Edits to a nanobody designed against Mth938-like domain-containing protein

The target, Mth938-like domain-containing protein, had the sequence: MAWEAGQGHYPYQATIDAYGDGGFRFAEMSHRGSLICLPSGMYAWHVEAAGDVTLVSLARVIESADNIDVLLIGMGPDIAAIPPEIRATLREKGVIVEAVSTGSAIRTYNVLLAENRAVGAALISVEKAR

The starting nanobody, numbered sequentially like the target, was: EVQLVESGGGLVQAGGSLRLSCAASGFTFSSQQMTWYRQAPGKEREWVAAINKSGIARYADSVKGRFTISRDNSKNTVYLQMNSLKPEDTAVYYCNVKLKTGLGTIENYWGQGTQVTVSS

Here is the predicted structure of the unmutated complex.
Amino acid sequence: MAWEAGQGHYPYQATIDAYGDGGFRFAEMSHRGSLICLPSGMYAWHVEAAGDVTLVSLARVIESADNIDVLLIGMGPDIAAIPPEIRATLREKGVIVEAVSTGSAIRTYNVLLAENRAVGAALISVEKAR
Amino acid sequence: EVQLVESGGGLVQAGGSLRLSCAASGFTFSSQQMTWYRQAPGKEREWVAAINKSGIARYADSVKGRFTISRDNSKNTVYLQMNSLKPEDTAVYYCNVKLKTGLGTIENYWGQGTQVTVSS
Repeated sequence: MAWEAGQGHYPYQATIDAYGDGGFRFAEMSHRGSLICLPSGMYAWHVEAAGDVTLVSLARVIESADNIDVLLIGMGPDIAAIPPEIRATLREKGVIVEAVSTGSAIRTYNVLLAENRAVGAALISVEKAR
Repeated sequence: EVQLVESGGGLVQAGGSLRLSCAASGFTFSSQQMTWYRQAPGKEREWVAAINKSGIARYADSVKGRFTISRDNSKNTVYLQMNSLKPEDTAVYYCNVKLKTGLGTIENYWGQGTQVTVSS
């Protein structure tokens, strides 16, 4: 069954099983679009490009900062810079930010989650997995 | 020591209402999302509703419009108001919190549960 976009929320955190074609697979479901992954669950994310990664677009992550140590930001097909204020704001809350390609973010996220680590991810979707 | 104690369950006829409470201690209640789950006999535990630290609530589709989650930070208590109850709401209801440990892991804490039985 595909994830339904009704509330844009799957209430369990999950590893990412596959990505590409503008989406992600997790928990036996397919999601089209970008994705936020937190201890509180998996959420549809409206960000489509690295330039849209802001404190506002990351508000749901910032709300959960007390429950993560690391945020992986998948910036799309390649690494891109994030505004310095994002790193500063999250560091003030005890969160280390790693901004990398979406594929690299997924791999690190999956490893950390498999170890039951307090990890979050914000993943911009890509057309082609690398 | 983290403790969650649910109360307020009981037997009610279909169409009726119940209000569940979960008293919490052993952590900073006001900084955490609180969640209700339920488990019917022979089924997996399912997520019902959650309320974040800012008071924003989310619900499973099966209960949306009928159940209301709320919190009172002065009493370290989360509530589940259940209206228009149906026999399929029959389950043990559990309060849950997910906390980051000093070891950097996420641990789930559960109460003992409170039985809700809805007769037709």

All structures and binding outcomes were predicted by computation, and none came from an assay.

The first mutant of the starting template was Ser31→Thr/Ile106→Glu. In the binder's CDR1, Ser31 grazed target Asp66, while Ile106 in CDR3 packed against target Pro39, Asn67 and Ala118 and hydrogen-bonded through its backbone to target Asn116. Per the model, these edits probably impaired recognition severely. No reliable pose emerged, perhaps because a carboxylate suited that largely nonpolar patch poorly.

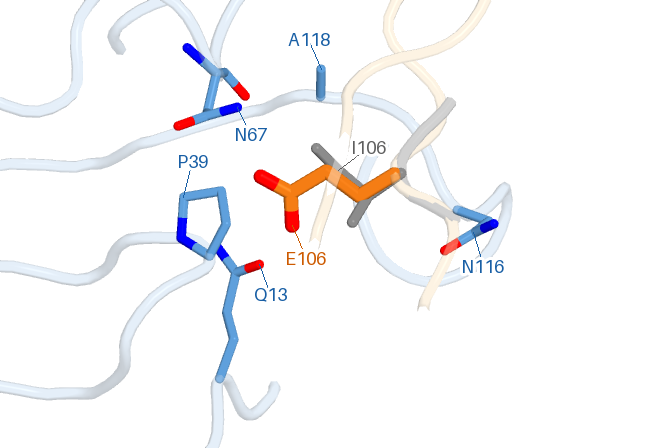
Ile106→Glu overlaid on the template pose near target Pro39, Asn67 and Ala118, with the old side chain gray, the new one orange and target residues blue. Here and below, any dashes link polar atoms that lie close in one sampled model; only those that persist from model to model count as bonds in the text.

Lys53→Val/Ile106→Ala changed the same isoleucine and a CDR2 lysine that lay against target Glu63 and formed a salt bridge with target Asp66. The pair was predicted to hurt binding badly. The complex could not be modelled confidently, and losing either the charge or the nonpolar bulk may explain why.

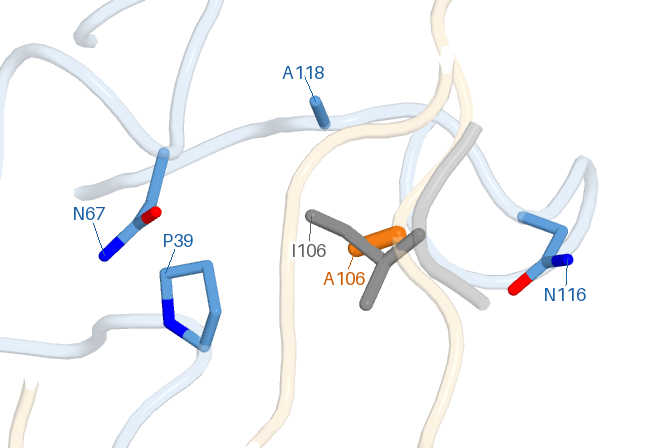
Ile106→Ala beside target Pro39, Asn67, Asn116 and Ala118.

Ser31→His/Tyr59→Phe replaced the serine near target Asp66 and a CDR2 tyrosine with no lasting target contact. Versus the template, this mutant was probably the stronger binder, and it became the new template. His31 still only brushed Asp66 and Phe59 made no stable contact, so the contacts did not explain the gain.

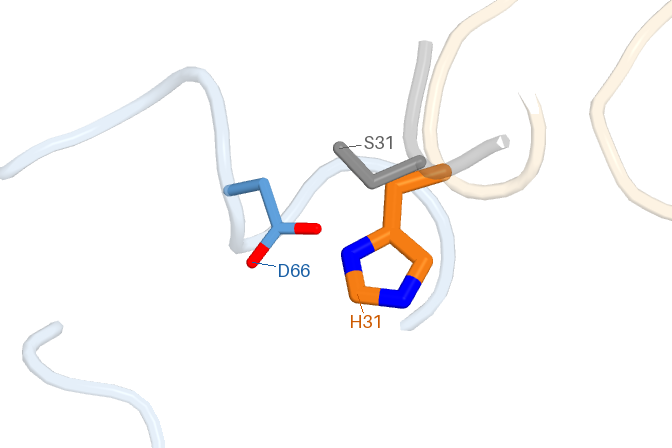
Ser31→His beside target Asp66.

In Gln32→Ser/Arg58→Asp, the original CDR1 glutamine hydrogen-bonded to target Asn67, and the CDR2 arginine rested on target His9 and Tyr43, close to the like charge of target Arg60. The mutant's predicted grip was much looser. Its placement was uncertain, but serine may have been too short to reach Asn67, or aspartate a poor partner for the aromatic rings.

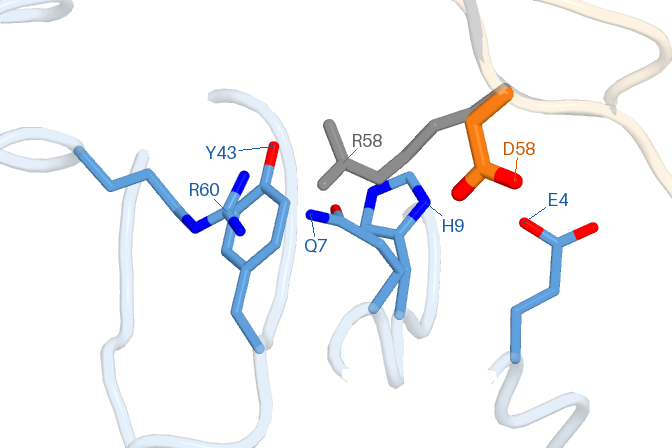
Arg58→Asp overlaid on the template pose near target His9, Tyr43 and Arg60.

Asn52→Ser/Ile106→Thr altered a CDR2 asparagine lying against target Glu63 and the isoleucine on target Pro39 and Ala118. The model suggested that recognition was greatly impaired, and gave no dependable pose. Threonine is branched like isoleucine but smaller and polar, so it may have covered the patch poorly.

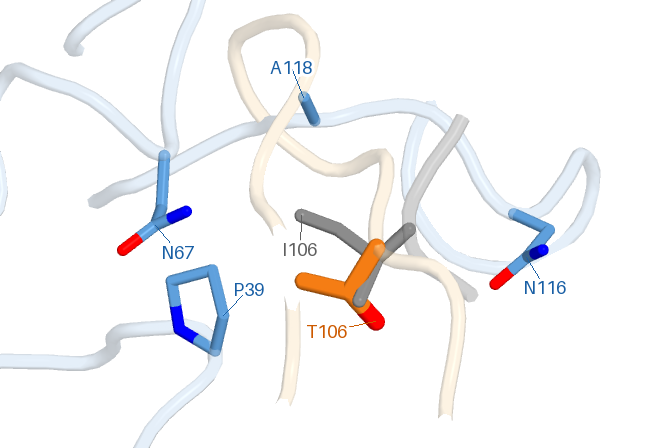
Ile106→Thr overlaid on the template pose near target Pro39, Asn67 and Ala118.

Asn52→Thr/Lys100→Arg again changed the asparagine beside target Glu63, now with a CDR3 lysine that packed against target Asn67, Asp69 and Ala118 and formed a salt bridge with Asp69. These edits were expected to harm binding considerably. No convincing complex was found even though the positive charge remained, suggesting that shape mattered at one or both positions.

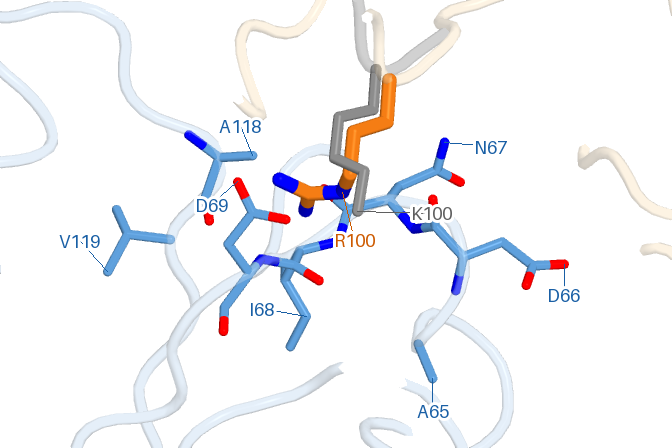
Lys100→Arg overlaid on the template pose near target Asn67, Asp69 and Ala118.

Gln32→His/Arg58→Tyr revisited the glutamine bonded to target Asn67 and the arginine on target His9 and Tyr43. The mutant was probably about as good a binder as the template, which was retained. Tyr58 kept the packing and hydrogen-bonded to target Arg60, whereas His32 only skimmed target Asp66 and Asn67. The backbones of binder Lys98 and Lys100 gained hydrogen bonds to Asn67, so gains and losses may have cancelled.

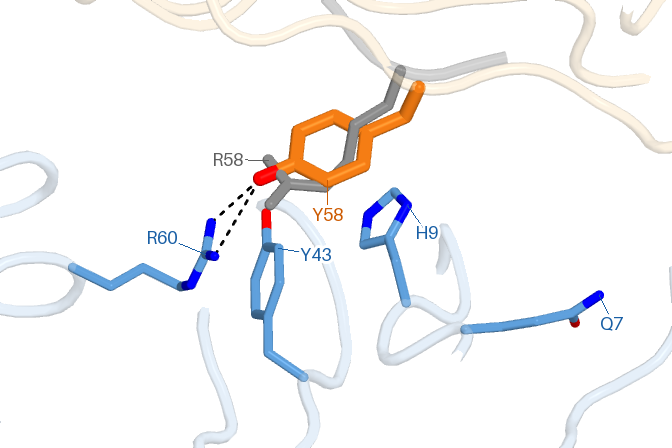
Arg58→Tyr beside target His9, Tyr43 and Arg60.

Arg58→Ala/Lys100→Tyr replaced the arginine on target His9 and Tyr43 and the lysine paired with target Asp69. The computed grip was far looser than before. No trustworthy pose was obtained, plausibly because tyrosine could not supply the salt bridge, although the shortening at position 58 may have contributed.

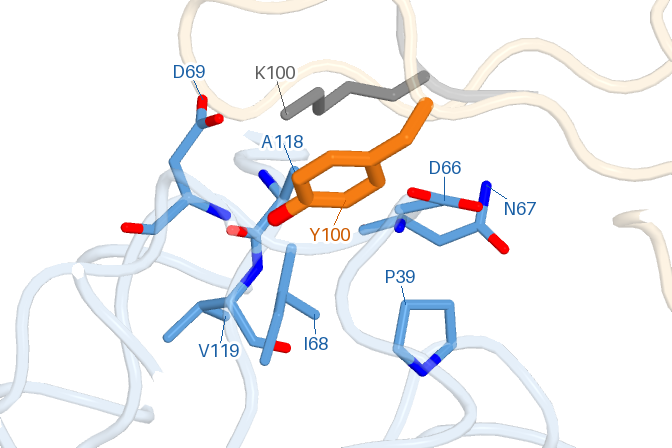
Lys100→Tyr overlaid on the template pose near target Asn67, Asp69 and Ala118.

Gln32→Leu/Thr105→Ile changed the glutamine bonded to target Asn67 and a CDR3 threonine resting on target Asn116. According to the model, recognition probably suffered greatly. The binder shifted, neither new residue kept a steady contact, and binder Lys53 lost a hydrogen bond to the backbone of target Glu63. Nonpolar side chains may have been poor matches for the target's asparagines.

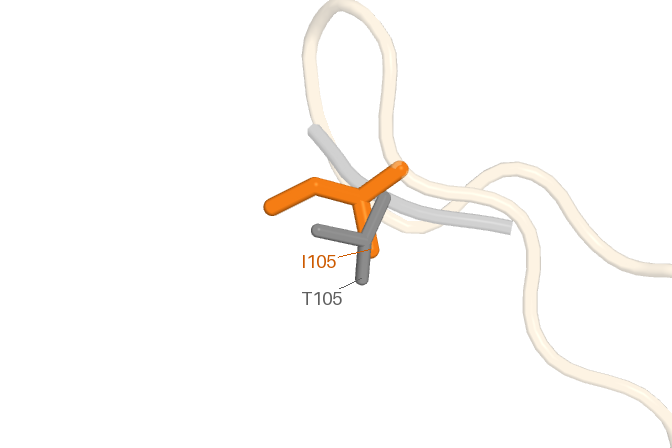
Thr105→Ile with the old binder laid onto the new pose and no target residue near enough to draw.

Ser54→Arg/Leu99→Ala involved a CDR2 serine that lightly touched target Glu63 and a CDR3 leucine that lightly touched target Asn67. The edits were predicted to weaken binding sharply, leaving no credible pose. Such faint contacts did not account for this, though arginine may have been too large or the leucine may have supported its loop.

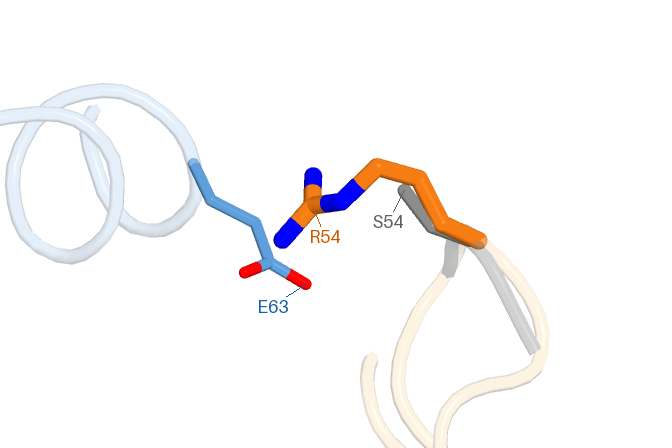
Ser54→Arg overlaid on the template pose near target Glu63.

Asn52→Gly/Ile106→Val trimmed the asparagine against target Glu63 and the isoleucine against target Pro39, Asn67 and Ala118. Compared with the template, this was probably a much weaker binder, and its pose was unresolved. Valine lacks only one of isoleucine's carbons, so either that fit was exacting or the loss of the asparagine side chain was costly.

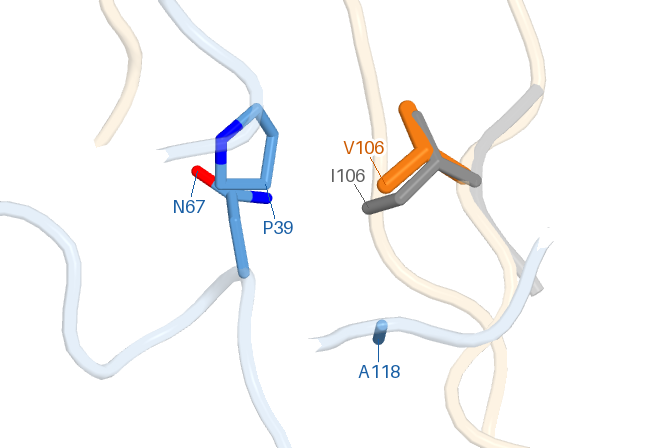
Ile106→Val overlaid on the template pose near target Pro39, Asn67 and Ala118.

Lys53→Arg/Arg58→Pro exchanged the lysine, which in this template packed against target Glu63 and hydrogen-bonded to its backbone, and the arginine on target His9 and Tyr43 near target Arg60. The predicted grip was tighter, and the mutant became the template. Arg53 kept only the packing on Glu63, Pro58 touched only His9, and binder Asn52 no longer packed against Glu63. Binder His31 settled against target Asp66, while the backbones of binder Lys98 and Lys100 bonded to target Asn67. Relief of repulsion from Arg60 may have helped, but earlier mutants lacking Arg58 had not improved, and neither edit was tested alone.

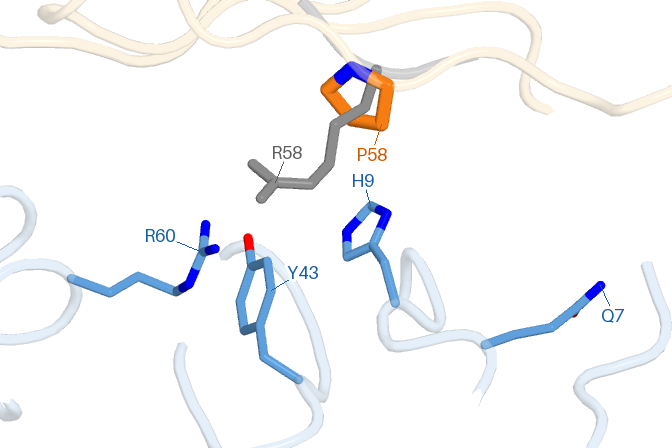
Arg58→Pro beside target His9, Tyr43 and Arg60.

Lys98→Leu/Gly104→Met altered CDR3 residues that hydrogen-bonded through their backbones, the lysine to target Asn67 and the glycine to target Arg117 and Ala118. Per the model, recognition was probably much impaired. No pose could be assigned with confidence, perhaps because a side chain at position 104 disturbed the close approach of the two backbones.

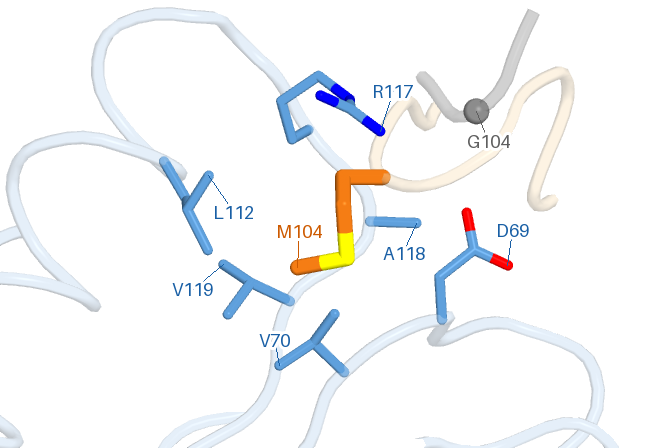
Gly104→Met overlaid on the template pose near target Arg117 and Ala118.

Leu99→Ala/Gly104→Tyr replaced the leucine grazing target Asn67 and the glycine bonded to target Arg117 and Ala118. The pair was predicted to hurt binding substantially. Ala99 still grazed Asn67, and Tyr104 kept the bond with Ala118 but packed against Arg117 instead of hydrogen-bonding to it. That exchange may have been unfavorable, although Leu99→Ala had also appeared in an earlier weakened mutant.

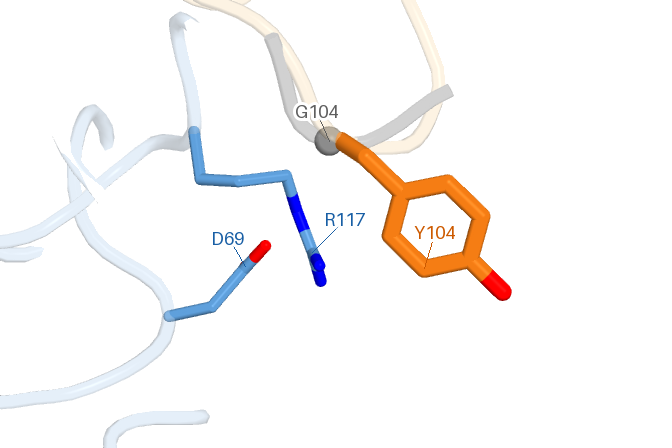
Gly104→Tyr beside target Asp69 and Arg117.

Lys100→Leu/Ile106→Leu changed the lysine paired with target Asp69 and the isoleucine on target Pro39, both of which also touched target Asn67 and Ala118. Against the template, the mutant was probably a far weaker binder, with no reliable placement. Leucine could not form the salt bridge at position 100, and its different branching may have fitted poorly at 106.

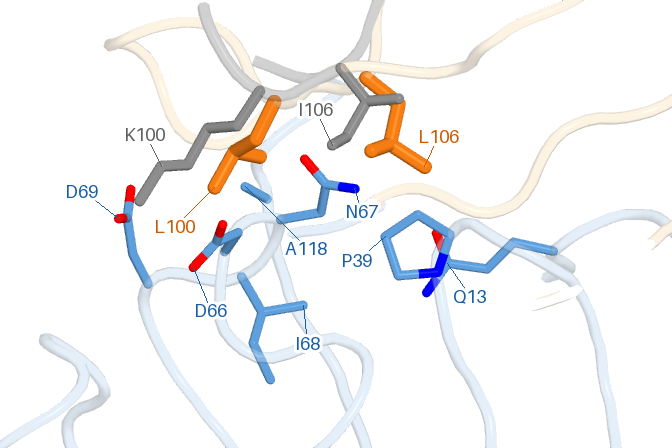
Lys100→Leu/Ile106→Leu overlaid on the template pose near target Pro39, Asn67, Asp69 and Ala118.

Ser54→Ile/Ile106→Phe replaced the serine, by now hydrogen-bonded to target Glu63, and the isoleucine on target Pro39 and Ala118. The modelled grip was a great deal looser. The pose was indeterminate, but isoleucine lacks the hydroxyl for that bond, and phenylalanine may have crowded the patch.

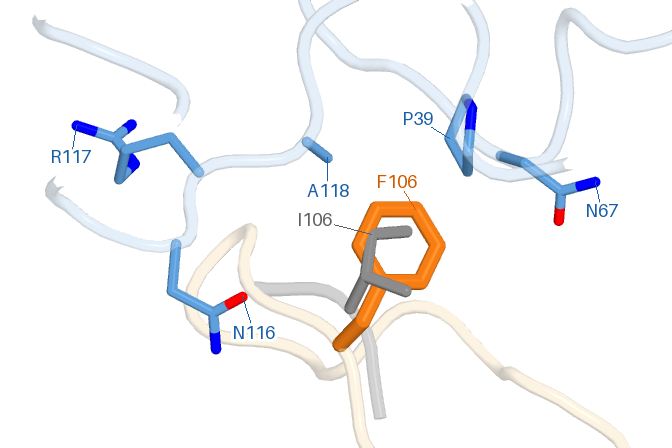
Ile106→Phe beside target Pro39, Asn67, Asn116 and Ala118.

Gly104→Phe/Thr105→Asn changed the glycine bonded to target Arg117 and Ala118 and the threonine on target Asn116. The model indicated a severe loss of recognition and produced no convincing complex. An aromatic ring in place of glycine may have distorted this stretch of CDR3.

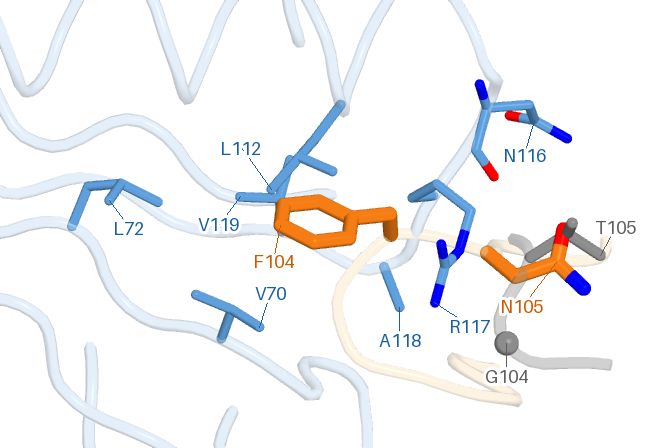
Gly104→Phe/Thr105→Asn overlaid on the template pose near target Asn116, Arg117 and Ala118.

Gln33→Arg/Gly104→Asp combined an edit at a CDR1 glutamine brushing target Ser40 and Tyr43 with another at the same glycine. Binding was predicted to suffer heavily, and the pose was again uncertain. Aspartate might have been expected to complement target Arg117, so the result was consistent with a need for glycine, though Arg33 could also have been responsible.

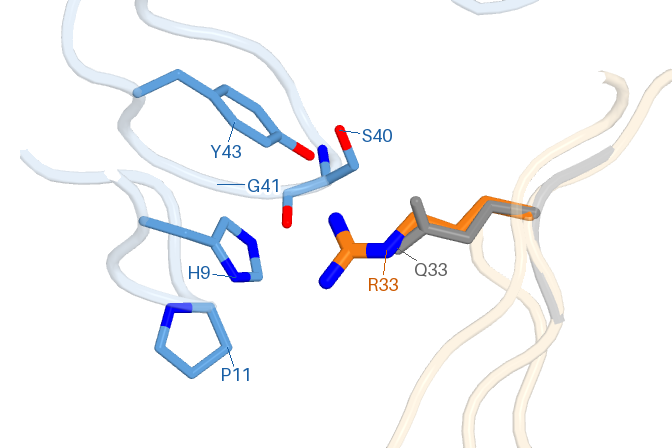
Gln33→Arg overlaid on the template pose near target Ser40 and Tyr43.

The best design overall carried Ser31→His/Lys53→Arg/Arg58→Pro/Tyr59→Phe and was predicted, with a confidently modelled interface, to bind better than the starting nanobody. Its sequence was: EVQLVESGGGLVQAGGSLRLSCAASGFTFSHQQMTWYRQAPGKEREWVAAINRSGIAPFADSVKGRFTISRDNSKNTVYLQMNSLKPEDTAVYYCNVKLKTGLGTIENYWGQGTQVTVSS

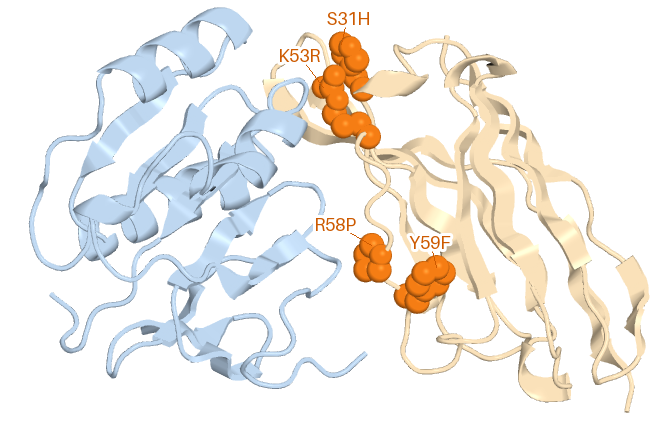
The final complex, with the target pale blue, the binder pale orange and the side chains that differ from the start as orange spheres.

Taken together, the predictions favored an intact CDR3, with lysine at 100 for target Asp69, glycine at 104 for backbone bonds to target Arg117 and Ala118, threonine at 105 against target Asn116, and isoleucine at 106 on target Pro39, Asn67 and Ala118. They also favored polar binder residues facing the target's 63–67 stretch: His31 at Asp66, Gln32 at Asn67, and Asn52, Arg53 and Ser54 around Glu63. Binder position 58 accepted proline or tyrosine against target His9, and the unedited framework residues Tyr37 and Trp47 provided aromatic packing on target Tyr12 and on target Met1, His9 and Pro11, respectively. The changes to avoid appeared to be any side chain at 104, even conservative replacements at 100 or 106, and nonpolar residues in place of the polar contacts, although the edits always came in pairs and each single-position preference remained an inference.